# Reading a nanobody interface on a four helix bundle protein

The target is a four helix bundle protein from *Treponema primitia*, and the binder is a nanobody. Both are numbered sequentially along the chain shown.

Target sequence: MDGNATKTKSRQFAVKIIQIYKNLSNNKKEYVMSEQLLRAGTGIGANLAEAECAANKPEFIAKVQQALEKCAETRYWLEILGEADLITEFECKNNIQECDELRKILFYTIKSLKTSPGQDPKPAVPQAAQPPSPQPKKVQ

Starting nanobody sequence: EVQLQASGGGLVQAGGSLRLSCAASRSFAGILQLGWYRQAPGKQRELVASIISDLFEDYPDSVKGRFAISRDNAENTVYLQMNSLKPEDTAVYYCNTKDLDLRQFWGQGTQVTVSS

The structures here are computed models, and every verdict of better or worse comes from predicted interface quality, not from a measured affinity.

## CDR1, facing Y108

L32 sits in the binder's CDR1 and packs against Y108 on a target helix. Is L32Y, which swaps a greasy side chain for an aromatic one with a hydroxyl, predicted to improve on the starting design?

No, the two are predicted to be roughly equal, so the starting nanobody remains the working design. Y32 still packs on the target's Y108, although the modelled pose shifts. Both side chains can offer a nonpolar surface to that ring, which may be why the exchange costs and gains so little.

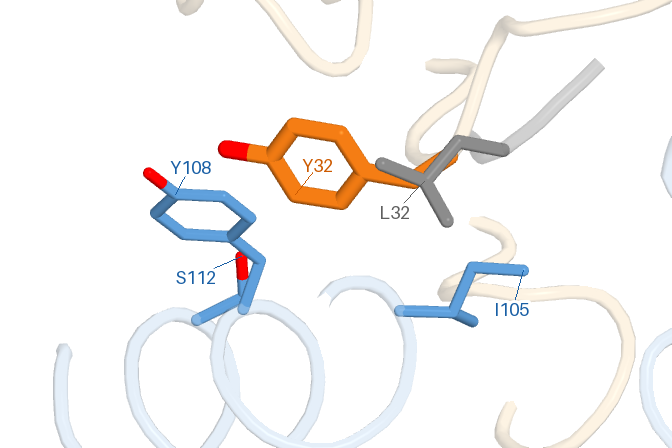
L32Y in close-up, with the old side chain in gray, the new one in orange, and target residues I105, Y108 and S112 in blue. Here and below, any dashes link polar atoms that lie close in one sampled model; only those that persist from model to model count as bonds in the text.

## CDR2, between T6, F60 and T109

Three changes now arrive together: S53L and L55Y in CDR2, and L102Q in CDR3. In the working design, S53 hydrogen-bonds to the target's T109 and, through its backbone, to T6. L55 packs on T6, K7 and F60, while L102 packs on Y108. Does the combination look like a gain or a loss for binding?

Seemingly a gain, by the prediction, and all three changes are carried forward. L53 gives up both hydrogen bonds and packs on T6, F60 and T109 instead. Y55 rests on E52 and F60, and Q102 keeps its contact with Y108. A larger nonpolar side chain at 53 plausibly suits F60, but this round cannot say which change earns the credit.

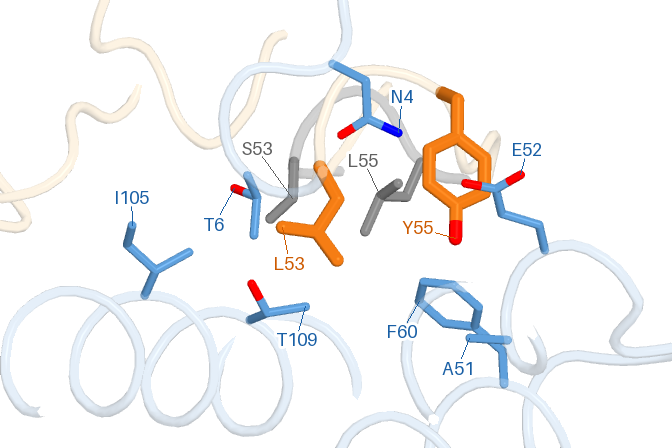
L55Y and S53L, with the old binder laid onto the new pose and target residues N4, T6, A51, E52, F60, I105 and T109 drawn.

Leucine and isoleucine have the same atoms in a different arrangement. Suppose L53I is paired with D101G in CDR3, where D101 lies at the edge of contact with the target's K104. Does the pair damage predicted binding?

It does, and heavily, so L53 and D101 stay. I53 keeps F60 and T109 and gains a backbone hydrogen bond to N4, but it loses T6. G101 has no lasting contact with the target. Removing a negative charge near K104 may contribute, though the two changes are not separated.

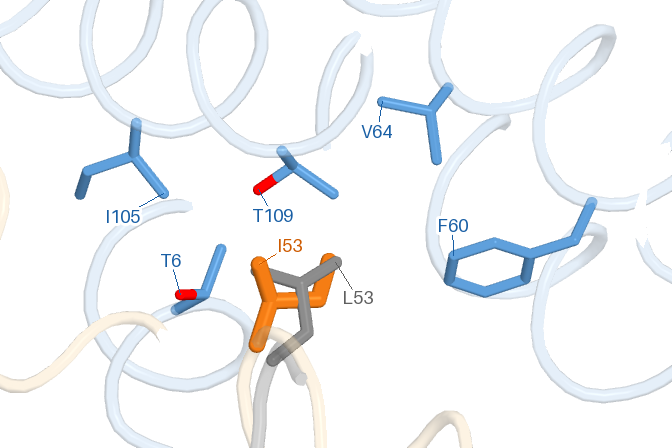
L53I in close-up, with target residues T6, F60, V64, I105 and T109 drawn.

## CDR1 and its neighbour in CDR2

Q33, also in CDR1, only grazes the target's S112. Is Q33K, which puts a positive charge there, predicted to be better than the working design?

No, it is a large step backward, and Q33 is kept. K33 only grazes S112 and D120, and I52 loses its packing on T109 as the pose shifts. Since D120 is negatively charged, a lysine beside it might have been expected to help. The contacts at position 33 therefore don't explain the size of the predicted drop.

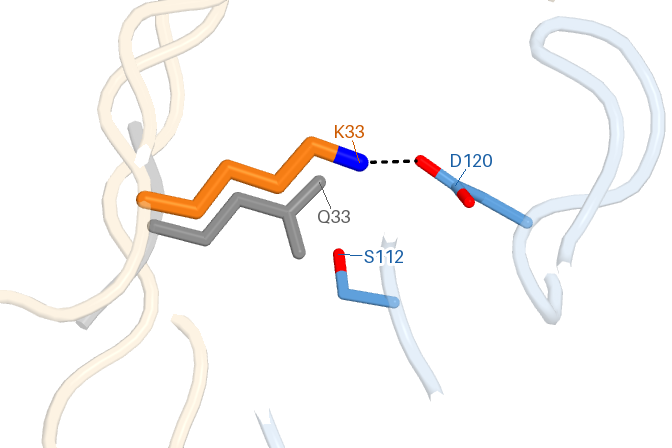
Q33K in close-up, with target residues S112 and D120 drawn.

L32Y returns, this time on the improved background and together with I52L. I52 sits in CDR2 and packs on the target's T109 and L113. Would you call the pair a gain or a loss?

Seemingly a gain, according to the model, and both changes join the working design. L52 holds the same two target residues as I52 did, while Y32 makes only light contact with Y108 and T109. Elsewhere, D58 gains packing on L113. The contacts at the changed positions do not account for the improvement, and the round does not divide the credit.

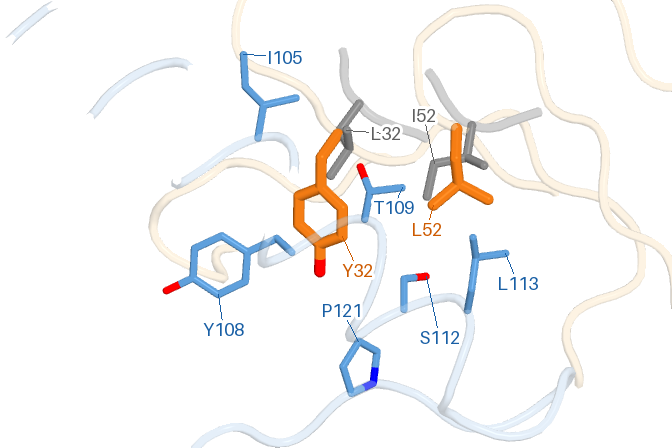
L32Y and I52L in close-up, with target residues I105, Y108, T109, S112, L113 and P121 drawn.

Y32 can now be tested for its hydroxyl alone. Does Y32F, which keeps the ring and drops that group, harm predicted binding?

It doesn't; binding is predicted to hold about steady, and Y32 stays in the working design. F32 packs on Y108 where Y32 had touched it lightly. The hydroxyl appears to matter little, presumably because the aromatic ring is present either way.

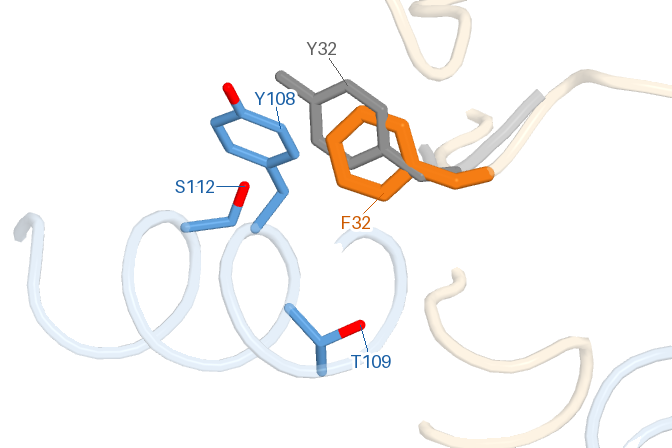
Y32F, with the old binder laid onto the new pose and target residues Y108, T109 and S112 drawn.

## Position 53 in CDR2

L53 packs on the target's T6, F60 and T109. Is L53A, which leaves a much smaller nonpolar side chain, predicted to improve on the working design?

No, it is predicted to be far worse, and L53 is retained. The model no longer settles on a reliable placement for the nanobody, so there are no trustworthy new contacts to read. Alanine is probably too small to fill the space that leucine occupies.

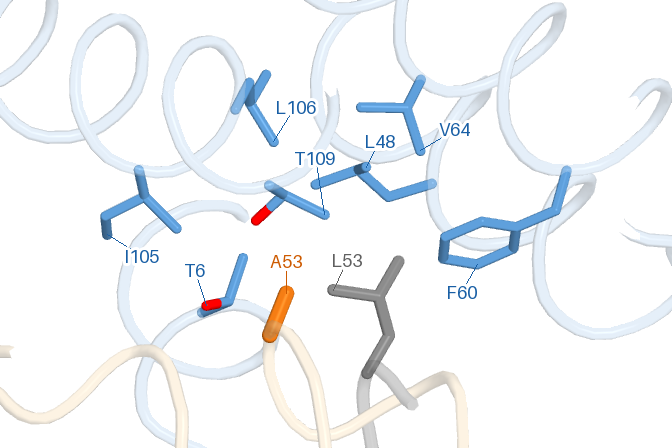
L53A in close-up, with target residues T6, L48, F60, V64, I105, L106 and T109 drawn.

Valine lies between alanine and leucine in size. On the same working design, does L53V come out as a gain or a loss?

Seemingly a loss, a plain one in the prediction, so L53 remains. V53 still packs on the target's T109 but no longer on T6 or F60. Its shorter side chain likely reaches less of the surface that leucine covers.

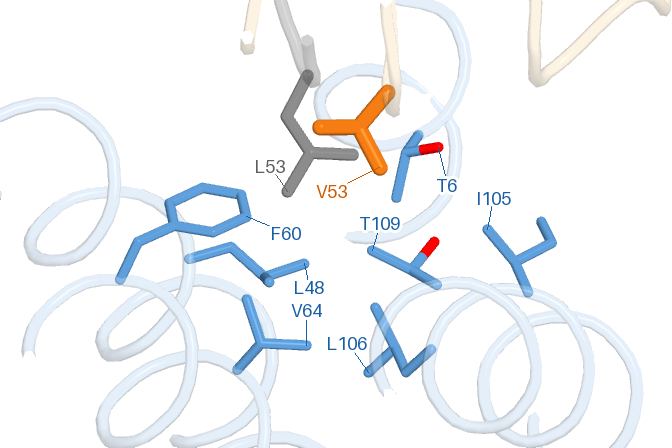
L53V in close-up, with target residues T6, L48, F60, V64, I105, L106 and T109 drawn.

Now three neighbours in CDR2 change at once: L53G, D54E and Y55H. D54 packs on the target's N4 and hydrogen-bonds to the backbone of A5, while Y55 packs on E52 and F60. Does this set damage predicted binding?

It does, severely, and none of the three is carried forward. The modelled complex loses any dependable arrangement, so the new contacts cannot be compared. Glycine has no side chain with which to replace leucine's packing, a likely part of the trouble, but the effects of E54 and H55 remain unknown.

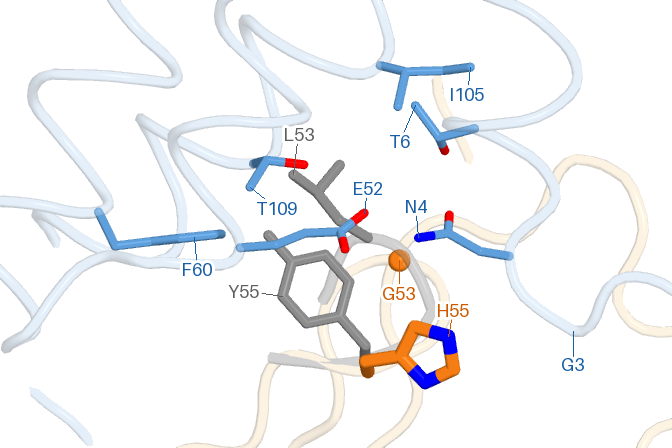
L53G and Y55H, with the variant laid onto the earlier design's pose and target residues G3, N4, T6, E52, F60, I105 and T109 drawn.

## The far side of CDR2, with CDR3 alongside

D54E can also be tried with F56L in CDR2 and K98P in CDR3. F56 packs on the target's K57, F60 and L113; K98 has no lasting target contact. Is this trio predicted to be an improvement?

No, it is a large step backward, and the working design is unchanged. E54 keeps the link to A5's backbone and adds one to T6's, so its contacts look sound. L56 loses K57, and P98 still touches nothing. Proline's rigidity may disturb CDR3, but the contacts do not settle which change is to blame.

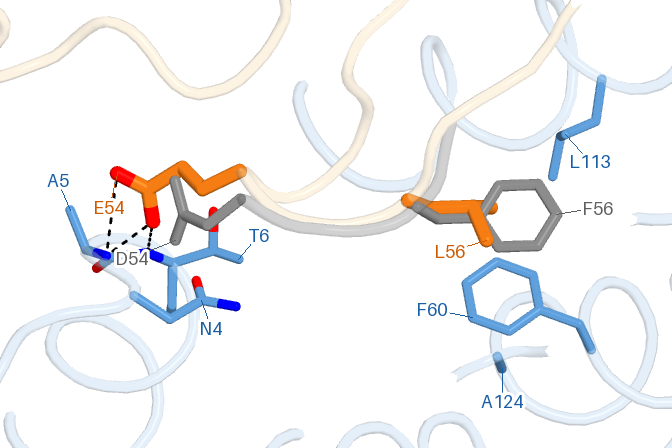
D54E and F56L, with the old binder laid onto the new pose and target residues N4, A5, T6, F60, L113 and A124 drawn.

Next come Q33L in CDR1 and Y55F in CDR2. In the working design's pose, Q33 hydrogen-bonds to the target's S112, and Y55 packs on E52 and F60. Is the pair a gain or a loss for binding?

Seemingly neither; the model calls it a wash, and Q33 and Y55 stay. L33 gives up the hydrogen bond and only brushes Y108 and S112. F55 keeps E52 and F60 and adds A51, as might be expected when the aromatic ring is preserved. Two small effects could still be cancelling each other.

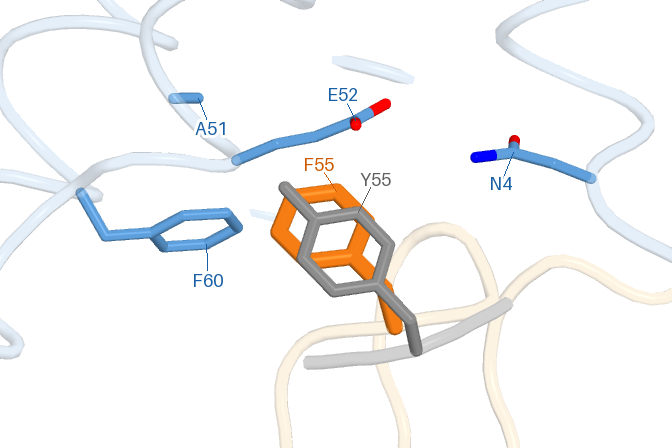
Y55F, with the old binder laid onto the new pose and target residues N4, A51, E52 and F60 drawn.

## CDR3 and the surface around Y108

K98 in CDR3 has no steady contact with the target. Does K98V, which trades a long, charged side chain for a compact nonpolar one, damage predicted binding?

It doesn't; binding is predicted to improve, and V98 enters the working design. Yet V98 makes no steady contact either, and the main visible effect is a shift in pose. The change removes a positive charge, but the contacts do not show why that should help.

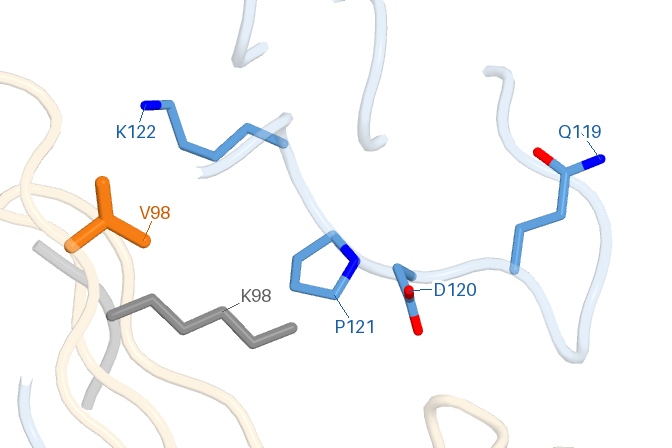
K98V in close-up, with target residues Q119, D120, P121 and K122 drawn.

Back in CDR2, L52 packs on the target's T109 and L113. Is L52F, with its larger aromatic side chain, predicted to be better than the working design?

No, it is a step backward, and L52 is kept. F52 holds T109 and L113 and adds S112, while D54 gains a hydrogen bond to the backbone of T6. Against that, L100 in CDR3 loses its packing on A5. The bulkier ring may fit less comfortably here, even though it touches more.

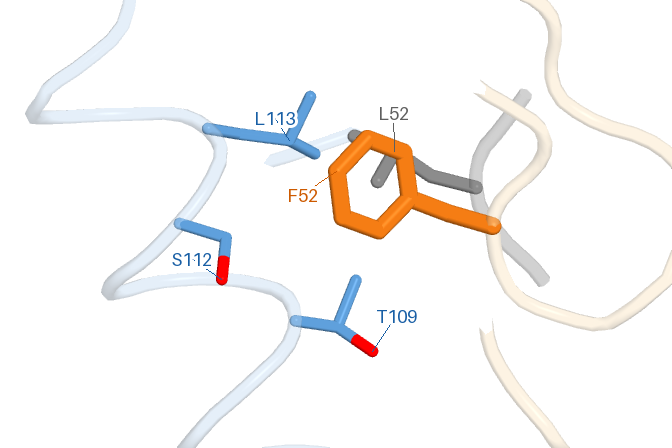
L52F in close-up, with target residues T109, S112 and L113 drawn.

Q102 in CDR3 packs on the target's K104 and Y108. Does Q102L, which restores the starting residue in the present background, look like a gain or a loss?

Seemingly a loss in the prediction, so Q102 stays. L102 keeps both contacts and adds I105, and Y32 and V98 now pack on Y108. However, Q33 loses its hydrogen bond to S112. A polar side chain may simply be more at ease beside the charged K104 than a greasy one.

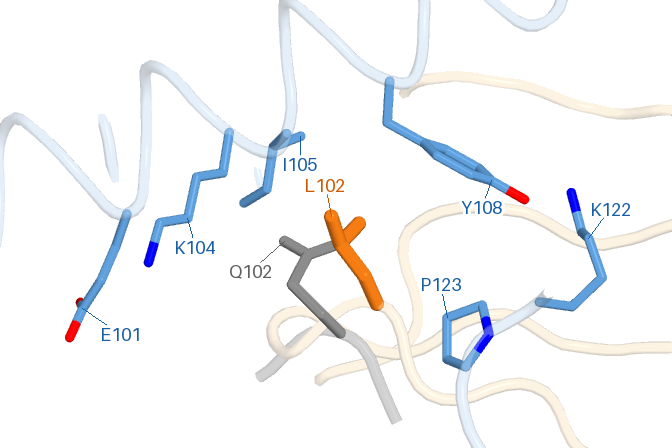
Q102L in close-up, with target residues E101, K104, I105, Y108, K122 and P123 drawn.

## Across the loops

D54N and Y55W in CDR2 come with L100Y in CDR3. D54 packs on the target's G3 and N4 and hydrogen-bonds to A5's backbone. Y55 hydrogen-bonds to E52's backbone and packs on E52 and F60, and L100 packs on A5 and I105. Does the combination harm predicted binding?

It does, by a wide margin, and all three original residues remain. The model finds no reliable pose, so the old contacts cannot be traced into the new complex. N54 lacks aspartate's negative charge, while W55 and Y100 are bulkier than what they replace. Any of these could matter, and the round does not separate them.

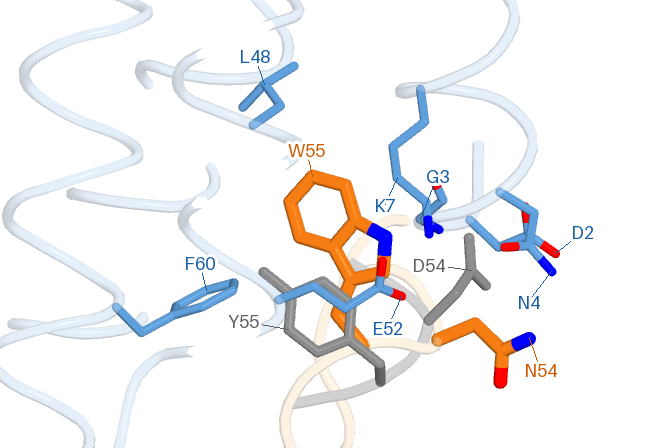
Y55W and D54N in close-up, with target residues D2, G3, N4, K7, L48, E52 and F60 drawn.

Q33 holds its hydrogen bond to the target's S112. Is Q33F, which exchanges that polar link for an aromatic ring, predicted to improve on the working design?

Yes, an improvement, and F33 is carried forward. F33 loses S112 and packs on Y108, where Y32 and V98 now pack as well. D58 also gains a hydrogen bond to S116. Aromatic and nonpolar side chains gathered around Y108 plausibly repay the lost hydrogen bond.

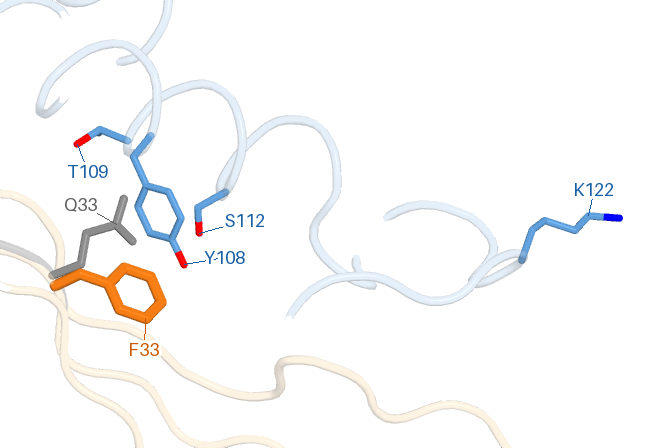
Q33F in close-up, with target residues Y108, T109, S112 and K122 drawn.

F33 in CDR1 can be changed along with L52 in CDR2, as F33M and L52N. F33 packs on the target's Y108, and L52 on T109 and L113. Is this pair a gain or a loss?

Seemingly a loss, and a large one by the prediction, so F33 and L52 both stay. The modelled pose is no longer dependable. Asparagine is a poor match for leucine's nonpolar packing on L113, which may be part of the reason, but M33 is not tested alone.

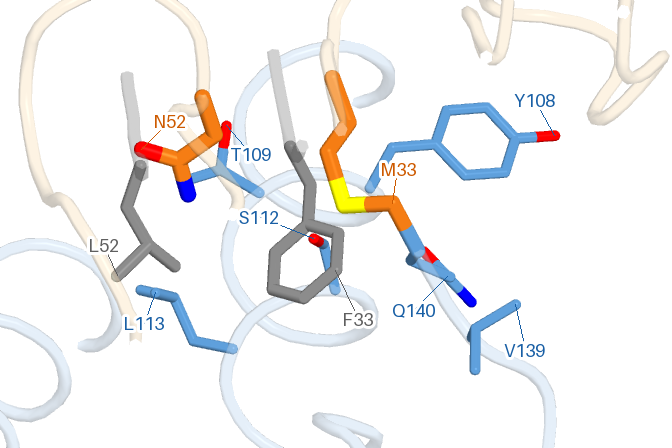
L52N and F33M in close-up, with target residues Y108, T109, S112, L113, V139 and Q140 drawn.

## The complete interface

The best design overall is the one that carries F33. It is predicted to be far better than the starting nanobody, from which it differs by L32Y, Q33F, I52L, S53L, L55Y, K98V and L102Q.

Final nanobody sequence: EVQLQASGGGLVQAGGSLRLSCAASRSFAGIYFLGWYRQAPGKQRELVASILLDYFEDYPDSVKGRFAISRDNAENTVYLQMNSLKPEDTAVYYCNTVDLDQRQFWGQGTQVTVSS

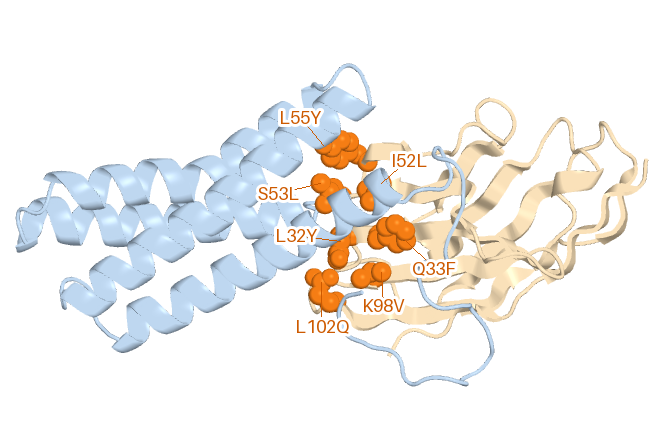
The whole final complex, with the target in pale blue, the binder in pale orange, and the side chains that differ from the start shown as orange spheres.

## What this target wants from a binder

The predictions favor a CDR2 that fits closely against the target's helices. Position 53 gives the clearest lesson: leucine packs on T6, F60 and T109, and both V53 and A53, each tested alone, are predicted to be worse. I53 and G53 also fare badly, but in company. Position 52 favors leucine beside T109 and L113; F52 is worse alone, and N52 fails as part of a pair.

Around these two, D54 reaches A5's backbone, F56 packs on K57, F60 and L113, and D58 forms a salt bridge with K57. Keeping them is prudent, although changes at 54 and 56 were tried only in combinations, and D58 was never changed. At 55, an aromatic ring over E52 and F60 seems suitable: phenylalanine holds level alongside L33, while histidine and tryptophan appear only in failed combinations.

Y108 favors aromatic company from CDR1. Tyrosine and phenylalanine are nearly interchangeable at 32, and phenylalanine is the best residue seen at 33, where lysine is strongly disfavored. In CDR3, valine is preferred to lysine at 98, and glutamine to leucine at 102, near K104. L100 packs on A5 and I105 and is best left alone, since its only replacement came in a failed group.

The predictions therefore advise against shrinking L53, enlarging L52 or placing a positive charge at 33. They also warn against counting contacts alone: F52 and L102 each touch more of the target than the residues they replace, yet both are predicted to be worse.